Target: HNH nuclease domain-containing protein, from Bacillota: MPRKSKNKFNIHGDIISIMREGWEQMAFATYREDYYEELSTHTWTLSNGYPTNATLGGGLHRYMMAKWYGDDVLRDLTEKGYVVDHMNNDHMDCRISNLEFLKHNRNVAKRTVFG

Starting nanobody: QVQLVESGGGLVQAGGSLRLSCAASGRTFHALDRGWFRQAQGKEREFVATIYGNNGNTYYTNSVKGRFTISRDDATNTVYLQMNSLKPEDTAIYYCAAVYAAVPIDPDDENDYLYWGQGTQVTVSS

Backbone model:
């Protein structure tokens, strides 16, 4: 039997809104038919401010990029030092329009991290 | 992973033409930004041209504008570099490079490209 999620999901246009009792704000993702059933039948919890599900591989932002661009692309870029970045710095906003692959060394260098 | 195979290099007299090809295989259903770099003996590798995977826009280094044309054939997943009016200073090993179009790049920064071909020698004799 499919698991019931403890989140509430709504679709409005191409936006999935995700809420759970106790959250101070909603999370957002981009709707696409091919993964919506999987996304909406799992429970997303907050871990260090990130919507997360361990069965689905961790952060919602990474899940979205894997579904949108391919598991192989995400894995390959991760191995090469890329991270998935939230452009508006809102970790709850995992719409594809707010996500980018960012090379970690370049980002760290720009923040003046000394090693 | 993406594999790149270059061909079309060779020896040509100044003023002549060559067409280089770069076929991509492996996980090729993703749009790719693809470019050409070249390295002359004793010099650093330098940017030549890029064609963007999403929109087909092109970008060239100044020394090749008007002489070289980058193009693509989506049916064969192949990128071409048509090199006309070749000069001895065009002599180099030419490398094909690629990265997923989903990744923002500066097209002339070789460190922004993830996959590289083996290189093909172009020699332009005077």
């Amino acid at each position: 039997m499919p698991r019931k999620s403890k989140n509430k999901f709504n679709i409005h246009g191409d936006i999935i809104s995700i809420m759970r009792e106790g959250w101070e704000q909603m999370a957002f993702a981009t709707y696409r038919e091919d993964y919506y059933e999987e996304l909406s039948t799992h429970t997303w919890t907050l871990s260090n401010g990130y919507p997360t599900n361990a069965t689905l591989g961790g952060g919602l932002h990474r899940y979205m990029m894997a579904k949108w661009y391919g598991d192989d692309v995400l894995r390959d870029l991760t191995e090469k030092g890329y991270v998935v970045d939230h452009m508006n710095n809102d970790h709850m906003d995992c719409r594809i329009s707010n996500l980018e692959f960012l090379k970690h060394n370049r980002n760290v260098a720009k923040r003046t991290v000394f090693g | 992973q993406v594999q790149l195979v270059e061909s079309g290099g060779g020896l040509v007299q100044a003023g002549g033409s060559l067409r280089l090809s770069c076929a991509a295989s492996g996980r090729t259903f993703h749009a790719l930004d693809r470019g050409w770099f070249r390295q002359a003996q004793g010099k650093e590798r330098e940017f030549v041209a890029t064609i963007y995977g999403n929109n087909g826009n092109t970008y060239y280094t100044n020394s090749v504008k008007g002489r070289f044309t980058i193009s693509r054939d989506d049916a064969t997943n192949t990128v071409y570099l048509q090199m006309n009016s070749l000069k001895p200073e065009d002599t180099a090993i030419y490398y094909c490079a690629a990265v997923y179009a989903a990744v923002p790049i500066d097209p002339d920064d070789e460190n922004d490209y993830l996959y590289w071909g083996q290189g093909t020698q172009v020699t332009v004799s005077s």

Everything below, structures and binding outcomes alike, is computed from modelled complexes of the nanobody and the target; nothing here has been measured.

## Mutant 1: Y100L, D112E

If Y100L and D112E are made together, binding to the target is predicted to be much poorer, so the starting design remains the incumbent. Both residues sit in the binder's CDR3. In the incumbent, Tyr100 lies against the target's Val73, Asp76 and Leu77 and hydrogen-bonds to Asp76, while Asp112 forms a salt bridge with the target's Arg106. The model settles on no reliable arrangement for the mutant, so its new contacts can't be read. Leucine is greasy but has no hydroxyl, so it cannot replace the tyrosine side chain's hydrogen bond, which may be part of the problem. D112E keeps the negative charge on a longer side chain, and its share of the loss is unknown.

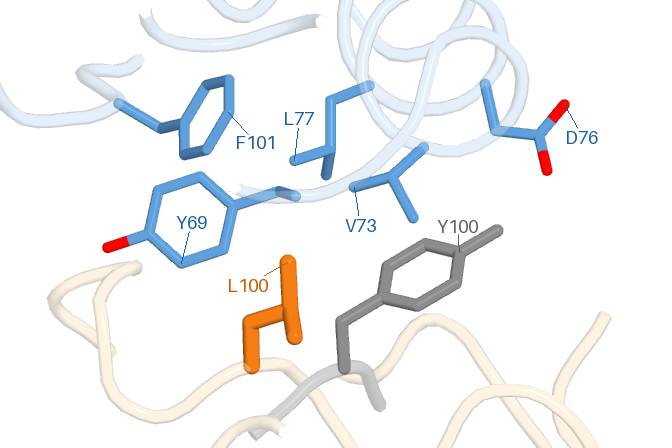
Close-up of Y100L, with the old side chain in gray, the new one in orange and the target's Tyr69, Val73, Asp76, Leu77 and Phe101 in blue. Dashes in these pictures mark polar contacts in a single prediction; the text goes by what most predictions agree on, which may be fewer bonds.

## Mutant 2: R27K, Y100A

Introducing R27K and Y100A is predicted to leave binding to the target about where it was; the incumbent is kept. Arg27, in CDR1, only grazes the target's Asp72, and Lys27 makes no lasting contact. Ala100 gives up tyrosine's contacts with Val73, Asp76 and Leu77 and rests on Tyr69 and Phe101 instead. The whole pose moves: His30 of the binder loses its contacts with Tyr69, Asp72 and Val73, while the backbones of Gln1 and Ala102 gain hydrogen bonds to Asp72 and Phe101, and Pro104 now touches Leu102. The new contacts probably make up for the lost ones, so this result doesn't show that Tyr100 is idle in the original pose.

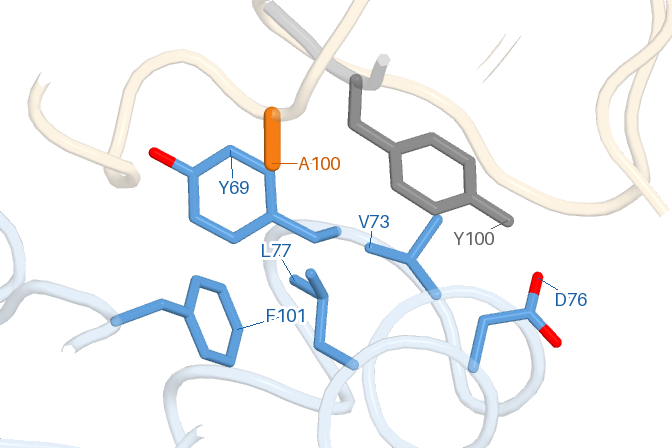
Close-up of Y100A, with the target's Tyr69, Val73, Asp76, Leu77 and Phe101.

## Mutant 3: Y100F, V103I

The binder bearing Y100F and V103I is predicted to stick to the target far worse than the incumbent, which stays in place. Phenylalanine keeps tyrosine's aromatic ring but drops the hydroxyl, and with it the means to hydrogen-bond to Asp76. Val103, also in CDR3, sits against the target's Leu77 and Tyr82; isoleucine is just as greasy but slightly larger. No dependable pose comes out for this mutant. The missing hydroxyl is a plausible cause, but the added bulk at 103 could matter as much, and the pair can't be separated.

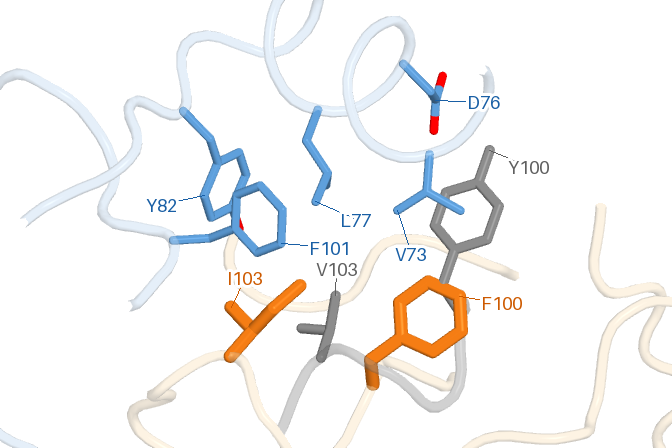
Close-up of Y100F and V103I, with the target's Val73, Asp76, Leu77, Tyr82 and Phe101.

## Mutant 4: P104V, D106E

P104V with D106E: a much better binder, by prediction. This mutant becomes the incumbent, and both mutations are carried forward. In the earlier design, Pro104 only brushes the target's Glu100 and Phe101, and Asp106 has no lasting contact. Val104 now lies against Glu100 and Leu102, and its backbone hydrogen-bonds to the backbone of Phe101 and to Arg106. Glu106 touches Arg106 and forms a salt bridge with it. The pose also shifts, and His30 trades its old contacts for Trp68 and Tyr69. Glutamate carries the same charge as aspartate on a longer side chain, which probably helps it reach the arginine. The gain belongs to the pair, since neither mutation is tested alone.

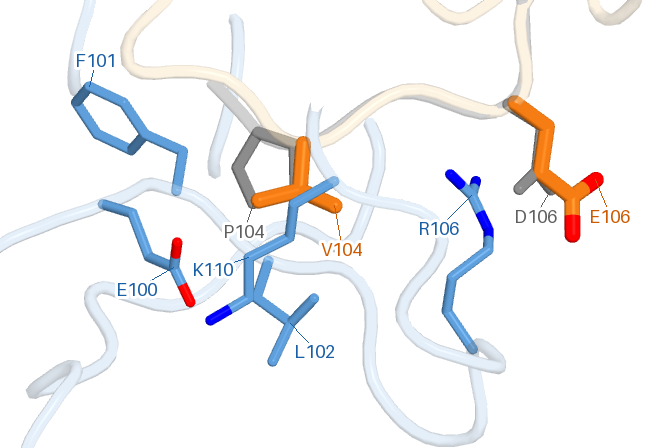
Close-up of P104V and D106E, the old binder laid onto the new pose, with the target's Glu100, Phe101, Leu102, Arg106 and Lys110.

## Mutant 5: N54Y, V103M

If N54Y and V103M are made, binding to the target is predicted to be much poorer, and the incumbent stands. Asn54, in CDR2, has no lasting contact; Tyr54 gains one with the target's Phe114. Met103 still touches Leu77, Tyr82 and Phe101, just as Val103 does. The damage shows elsewhere as the pose shifts: Glu106 no longer lies against Arg106, the backbone of Asn111 loses its hydrogen bond to Lys80, and Asp112 loses its salt bridge with Lys103. One new aromatic contact probably doesn't pay for those losses. Which mutation moves the pose is unclear.

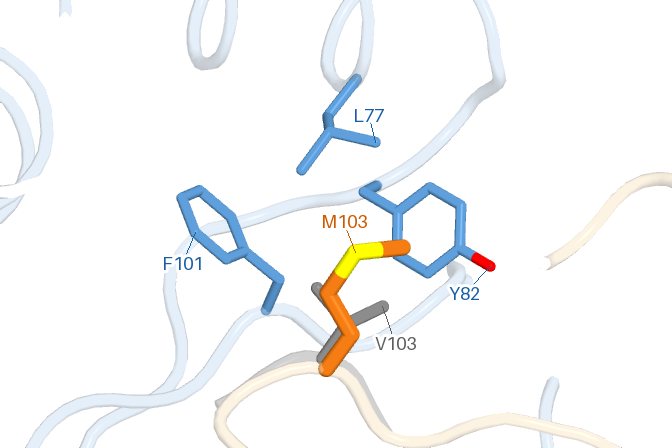
Close-up of V103M, with the target's Leu77, Tyr82 and Phe101.

## Mutant 6: Y100L, V103I

Introducing Y100L and V103I is predicted to lower binding to the target, so the incumbent is unchanged. In the current pose, Tyr100 lies against the target's Tyr69 and Val73; Leu100 keeps only Tyr69. Ile103 holds on to all of valine's partners: Leu77, Tyr82 and Phe101. Further along CDR3, the backbone of Asn111 loses its hydrogen bond to Lys80, Asp112 loses the one to Tyr82, and Leu114 no longer touches Leu77. The smaller, non-aromatic leucine probably fills its site less well, though V103I may contribute to the loss.

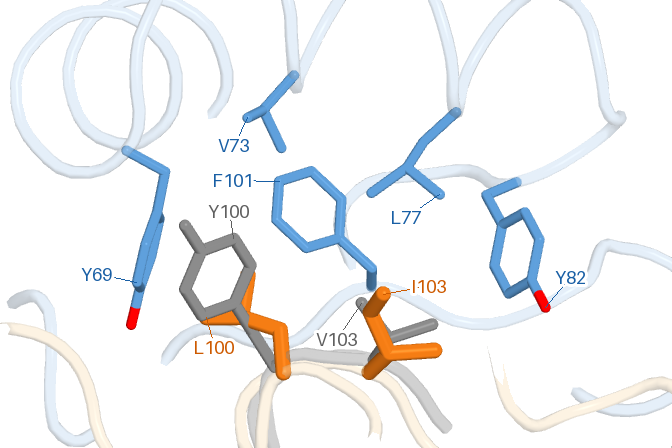
Close-up of Y100L and V103I, with the target's Tyr69, Val73, Leu77, Tyr82 and Phe101.

## Mutant 7: F29D, A31P

The binder bearing F29D and A31P is predicted to stick to the target better than the incumbent. It takes over that role, and both mutations are carried forward. They sit in CDR1, on either side of His30. Neither Phe29 nor Ala31 has a lasting contact with the target, and neither do Asp29 and Pro31. The contacts therefore don't explain the improvement, and nothing shows which of the two mutations matters.

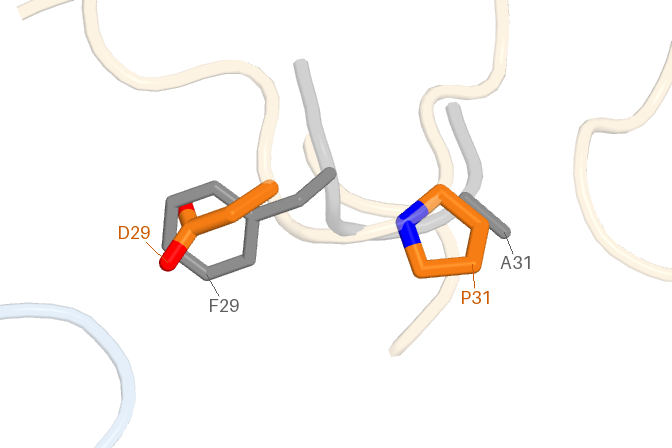
Close-up of F29D and A31P, with no target residue close enough to be drawn.

## Mutant 8: Y100W, D109N

Y100W with D109N: a much worse binder, by prediction, and the incumbent remains. Trp100 touches Tyr69 but not Val73. Asp109 forms a salt bridge with the target's Arg106, whereas Asn109 merely comes near it. Arg27 swaps its salt bridge with Asp72 for contacts with Trp68 and Tyr69, Tyr52 picks up Phe114, and contacts from Gln1 to Asp72 and from Leu114 to Lys80 disappear. Asparagine is close to aspartate in size but uncharged, so the lost charge pairing is a likely part of the fall. The larger ring at 100 may add to it.

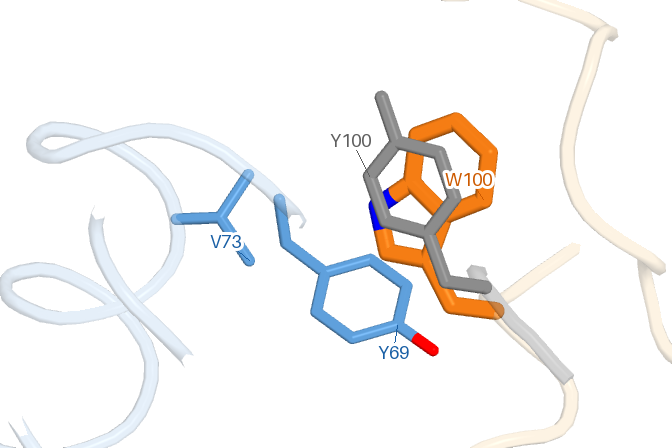
Close-up of Y100W, with the target's Tyr69 and Val73.

## Mutant 9: Y100G, D109L

If Y100G and D109L are made, binding to the target is predicted to be much poorer; the incumbent is kept. Glycine has no side chain to put against Tyr69 and Val73, and leucine has no charge to pair with Arg106. The mutant yields no trustworthy pose, so its actual contacts are unknown. Losing both interactions at once is a reasonable explanation, but it can't be divided between the two positions.

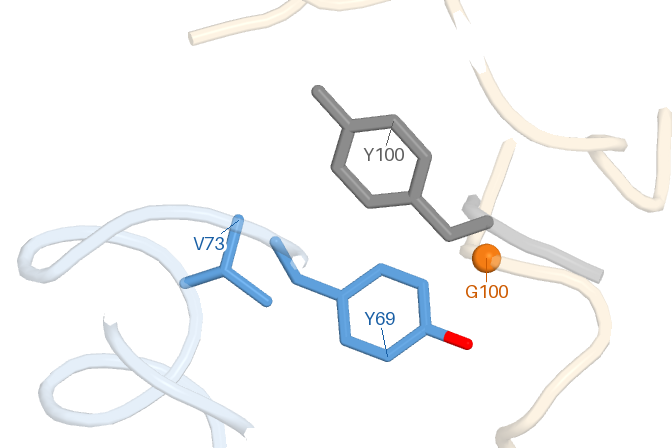
Close-up of Y100G, with the target's Tyr69 and Val73.

## Mutant 10: Y100W, Y115W

Introducing Y100W and Y115W is predicted to lower binding to the target sharply, and the incumbent holds. This time Trp100 keeps both of tyrosine's neighbours, Tyr69 and Val73. Tyr115, near the end of CDR3, only skims Val73, and Trp115 has no lasting contact. So little changes at the interface that the contacts don't account for the size of the drop. Tryptophan is bulkier than tyrosine, and one or both may fit poorly.

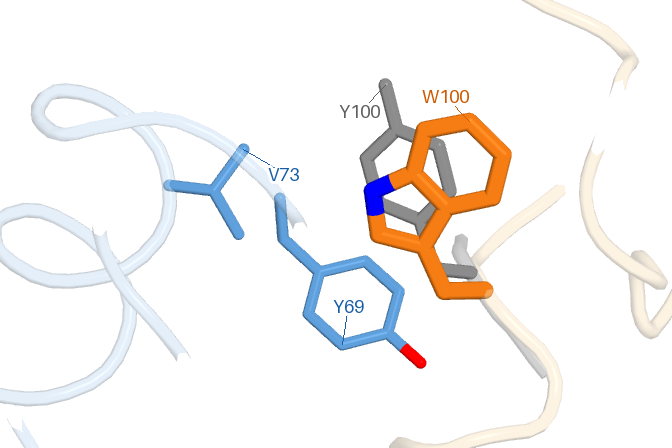
Close-up of Y100W, with the target's Tyr69 and Val73.

## Mutant 11: I105D, N111A

The binder bearing I105D and N111A is predicted to stick to the target far worse than the incumbent, which stays. Ile105 sits at the edge of the contact, near Tyr82 and Arg106; Asp105 stays near only Arg106. Asn111 uses its backbone to hydrogen-bond to Lys80, and Ala111 loses that bond. The salt bridge between Glu106 and Arg106 also goes. Alanine has a backbone too, so the lost bond at 111 suggests that the loop has moved, not that a side chain is missed.

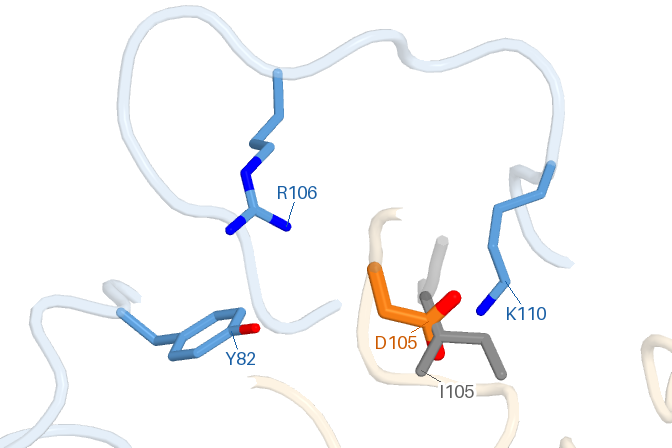
Close-up of I105D, with the target's Tyr82, Arg106 and Lys110.

## Mutant 12: E106F, D109L

E106F with D109L: a worse binder, by prediction, so the incumbent is not replaced. Phe106 still lies against Arg106 and adds Phe114, but it cannot form glutamate's salt bridge. Leu109 only comes near Arg106, where Asp109 pairs with it. Asp112 also loses its hydrogen bond to Tyr82. Two negative charges facing an arginine have been exchanged for greasy side chains, and the extra contact with Phe114 probably doesn't compensate.

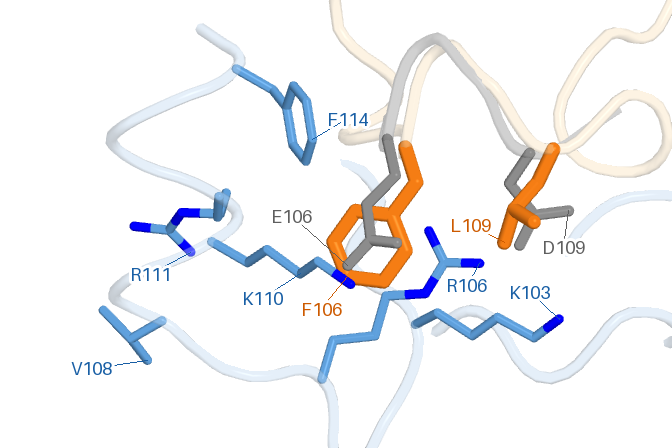
Close-up of E106F and D109L, with the target's Lys103, Arg106, Val108, Lys110, Arg111 and Phe114.

## Mutant 13: E106R, D112Y

If E106R and D112Y are made, binding to the target is predicted to be much poorer, and the incumbent stands. Glu106 pairs with Arg106; Asp112 forms salt bridges with Lys103 and Arg106 and hydrogen-bonds to Tyr82. Arg106 of the binder would bring positive charge to a positive part of the target, and Tyr112 would remove a negative one. Repulsion is the likely reason, although no confident structure is available to check it.

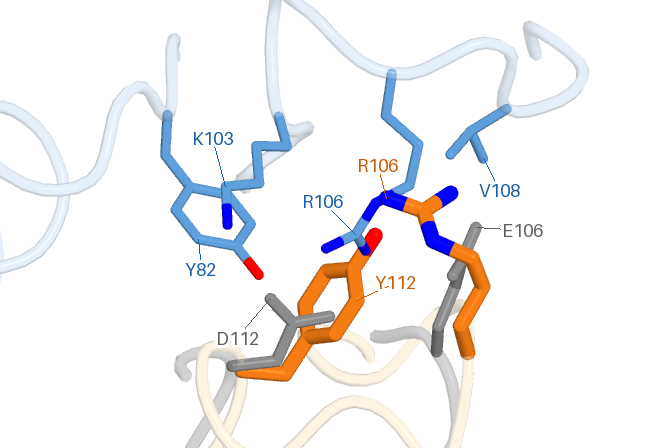
Close-up of E106R and D112Y, the variant laid onto the earlier design's pose, with the target's Tyr82, Lys103, Arg106 and Val108.

## Mutant 14: V104T, Y113F

Introducing V104T and Y113F is predicted to lower binding to the target; the incumbent is retained. Thr104 keeps the backbone pairing with Phe101 and the contact with Leu102. It even adds hydrogen bonds, to Glu100, Tyr82 and the backbone of Phe101. Phe113 grazes Lys80 just as Tyr113 does. By contact alone the mutant looks no weaker, so the list doesn't explain the result. One possibility is that valine's greasier side chain suits this spot better than threonine's polar one.

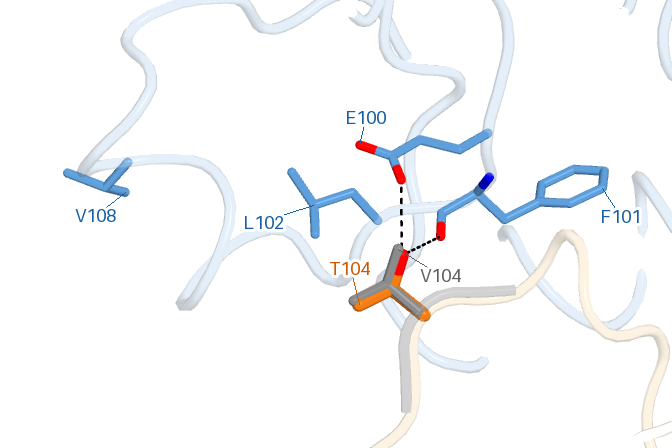
Close-up of V104T, with the target's Glu100, Phe101, Leu102 and Val108.

## Mutant 15: V103F, D112Y

The binder bearing V103F and D112Y is predicted to stick to the target far worse than the incumbent, which is kept. Val103 touches Leu77, Tyr82 and Phe101, and phenylalanine is considerably larger. Tyr112 again gives up the charge that Asp112 offers to Lys103 and Arg106. The model finds no convincing pose. Crowding at 103 and lost charge at 112 are both plausible, and the pair doesn't tell them apart.

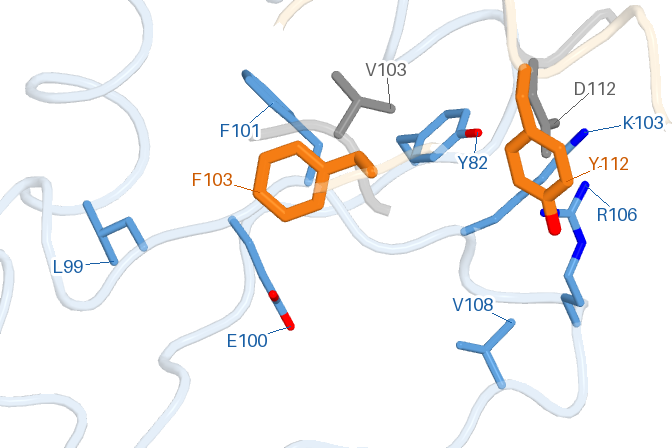
Close-up of V103F and D112Y, the variant laid onto the earlier design's pose, with the target's Tyr82, Leu99, Glu100, Phe101, Lys103, Arg106 and Val108.

## Mutant 16: V104T, N111Q

V104T with N111Q: a worse binder, by prediction, and the incumbent stays. Thr104 again gains hydrogen bonds, to Glu100 and Tyr82, while keeping Phe101 and Leu102. Gln111 preserves the backbone hydrogen bond to Lys80. Away from both sites, Arg27 loses its salt bridge with Asp72, which may account for part of the loss. Why these mutations would disturb Arg27 isn't clear from the contacts.

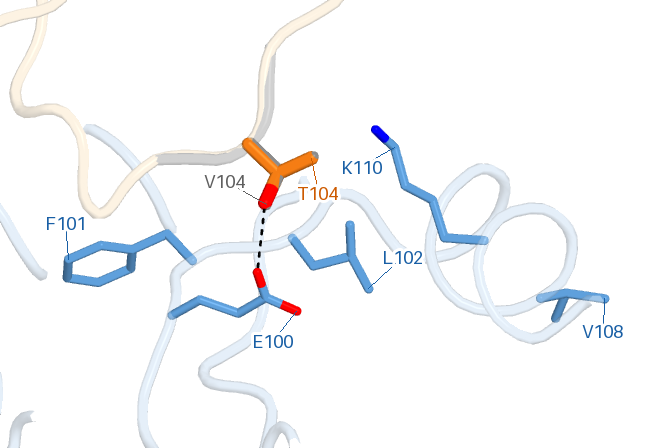
Close-up of V104T, with the target's Glu100, Phe101, Leu102, Val108 and Lys110.

## The best design

The best design is the starting nanobody with F29D, A31P, P104V and D106E. It is predicted to bind far better than the start.

Final nanobody: QVQLVESGGGLVQAGGSLRLSCAASGRTDHPLDRGWFRQAQGKEREFVATIYGNNGNTYYTNSVKGRFTISRDDATNTVYLQMNSLKPEDTAIYYCAAVYAAVVIEPDDENDYLYWGQGTQVTVSS

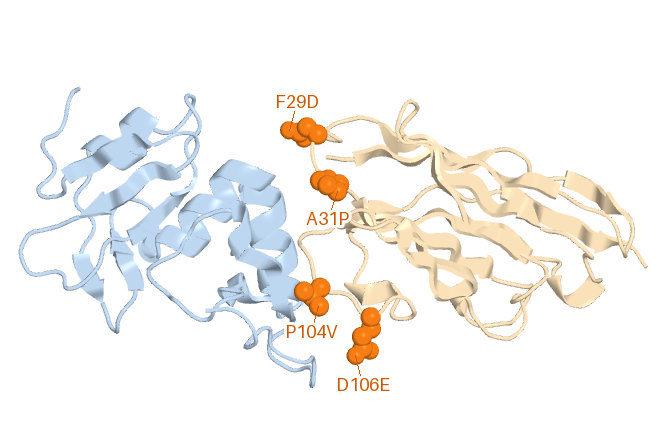
The whole final complex, with the target in pale blue, the binder in pale orange and the side chains that differ from the start as orange spheres.

## What this target wants from a binder

CDR3 carries most of the modelled interface, with CDR1 in support. Every mutant here changes two residues, so these lessons are what the predictions favor, not proof for any single position.

The clearest theme is charge. The target's Arg106 and Lys103 favor acids at 106, 109 and 112. Glutamate at 106 arrives with a large predicted gain, and every mutant that removes an acid from one of these positions is predicted to be worse. Avoid neutral, greasy or positive replacements there. Even D112E, which keeps the charge, appears in a losing pair.

The second theme is a snug greasy surface formed by Tyr69, Val73, Leu77, Tyr82, Phe101 and Leu102. Tyrosine is the safest choice at 100: leucine, phenylalanine, tryptophan and glycine all appear in losing pairs, and alanine only breaks even, in a shifted pose. Valine is favored at 103, where isoleucine, methionine and phenylalanine all come with losses, even when the contacts survive. At 104, valine comes with a gain over proline, and threonine loses twice despite extra hydrogen bonds, so counting bonds is a poor guide.

At 111, the backbone bond to Lys80 is worth protecting, though keeping it doesn't guarantee success. In CDR1, Arg27 and His30 reach the target around Trp68, Tyr69 and Asp72. Asp29 and Pro31 are worth keeping as a pair, for reasons the contacts don't reveal.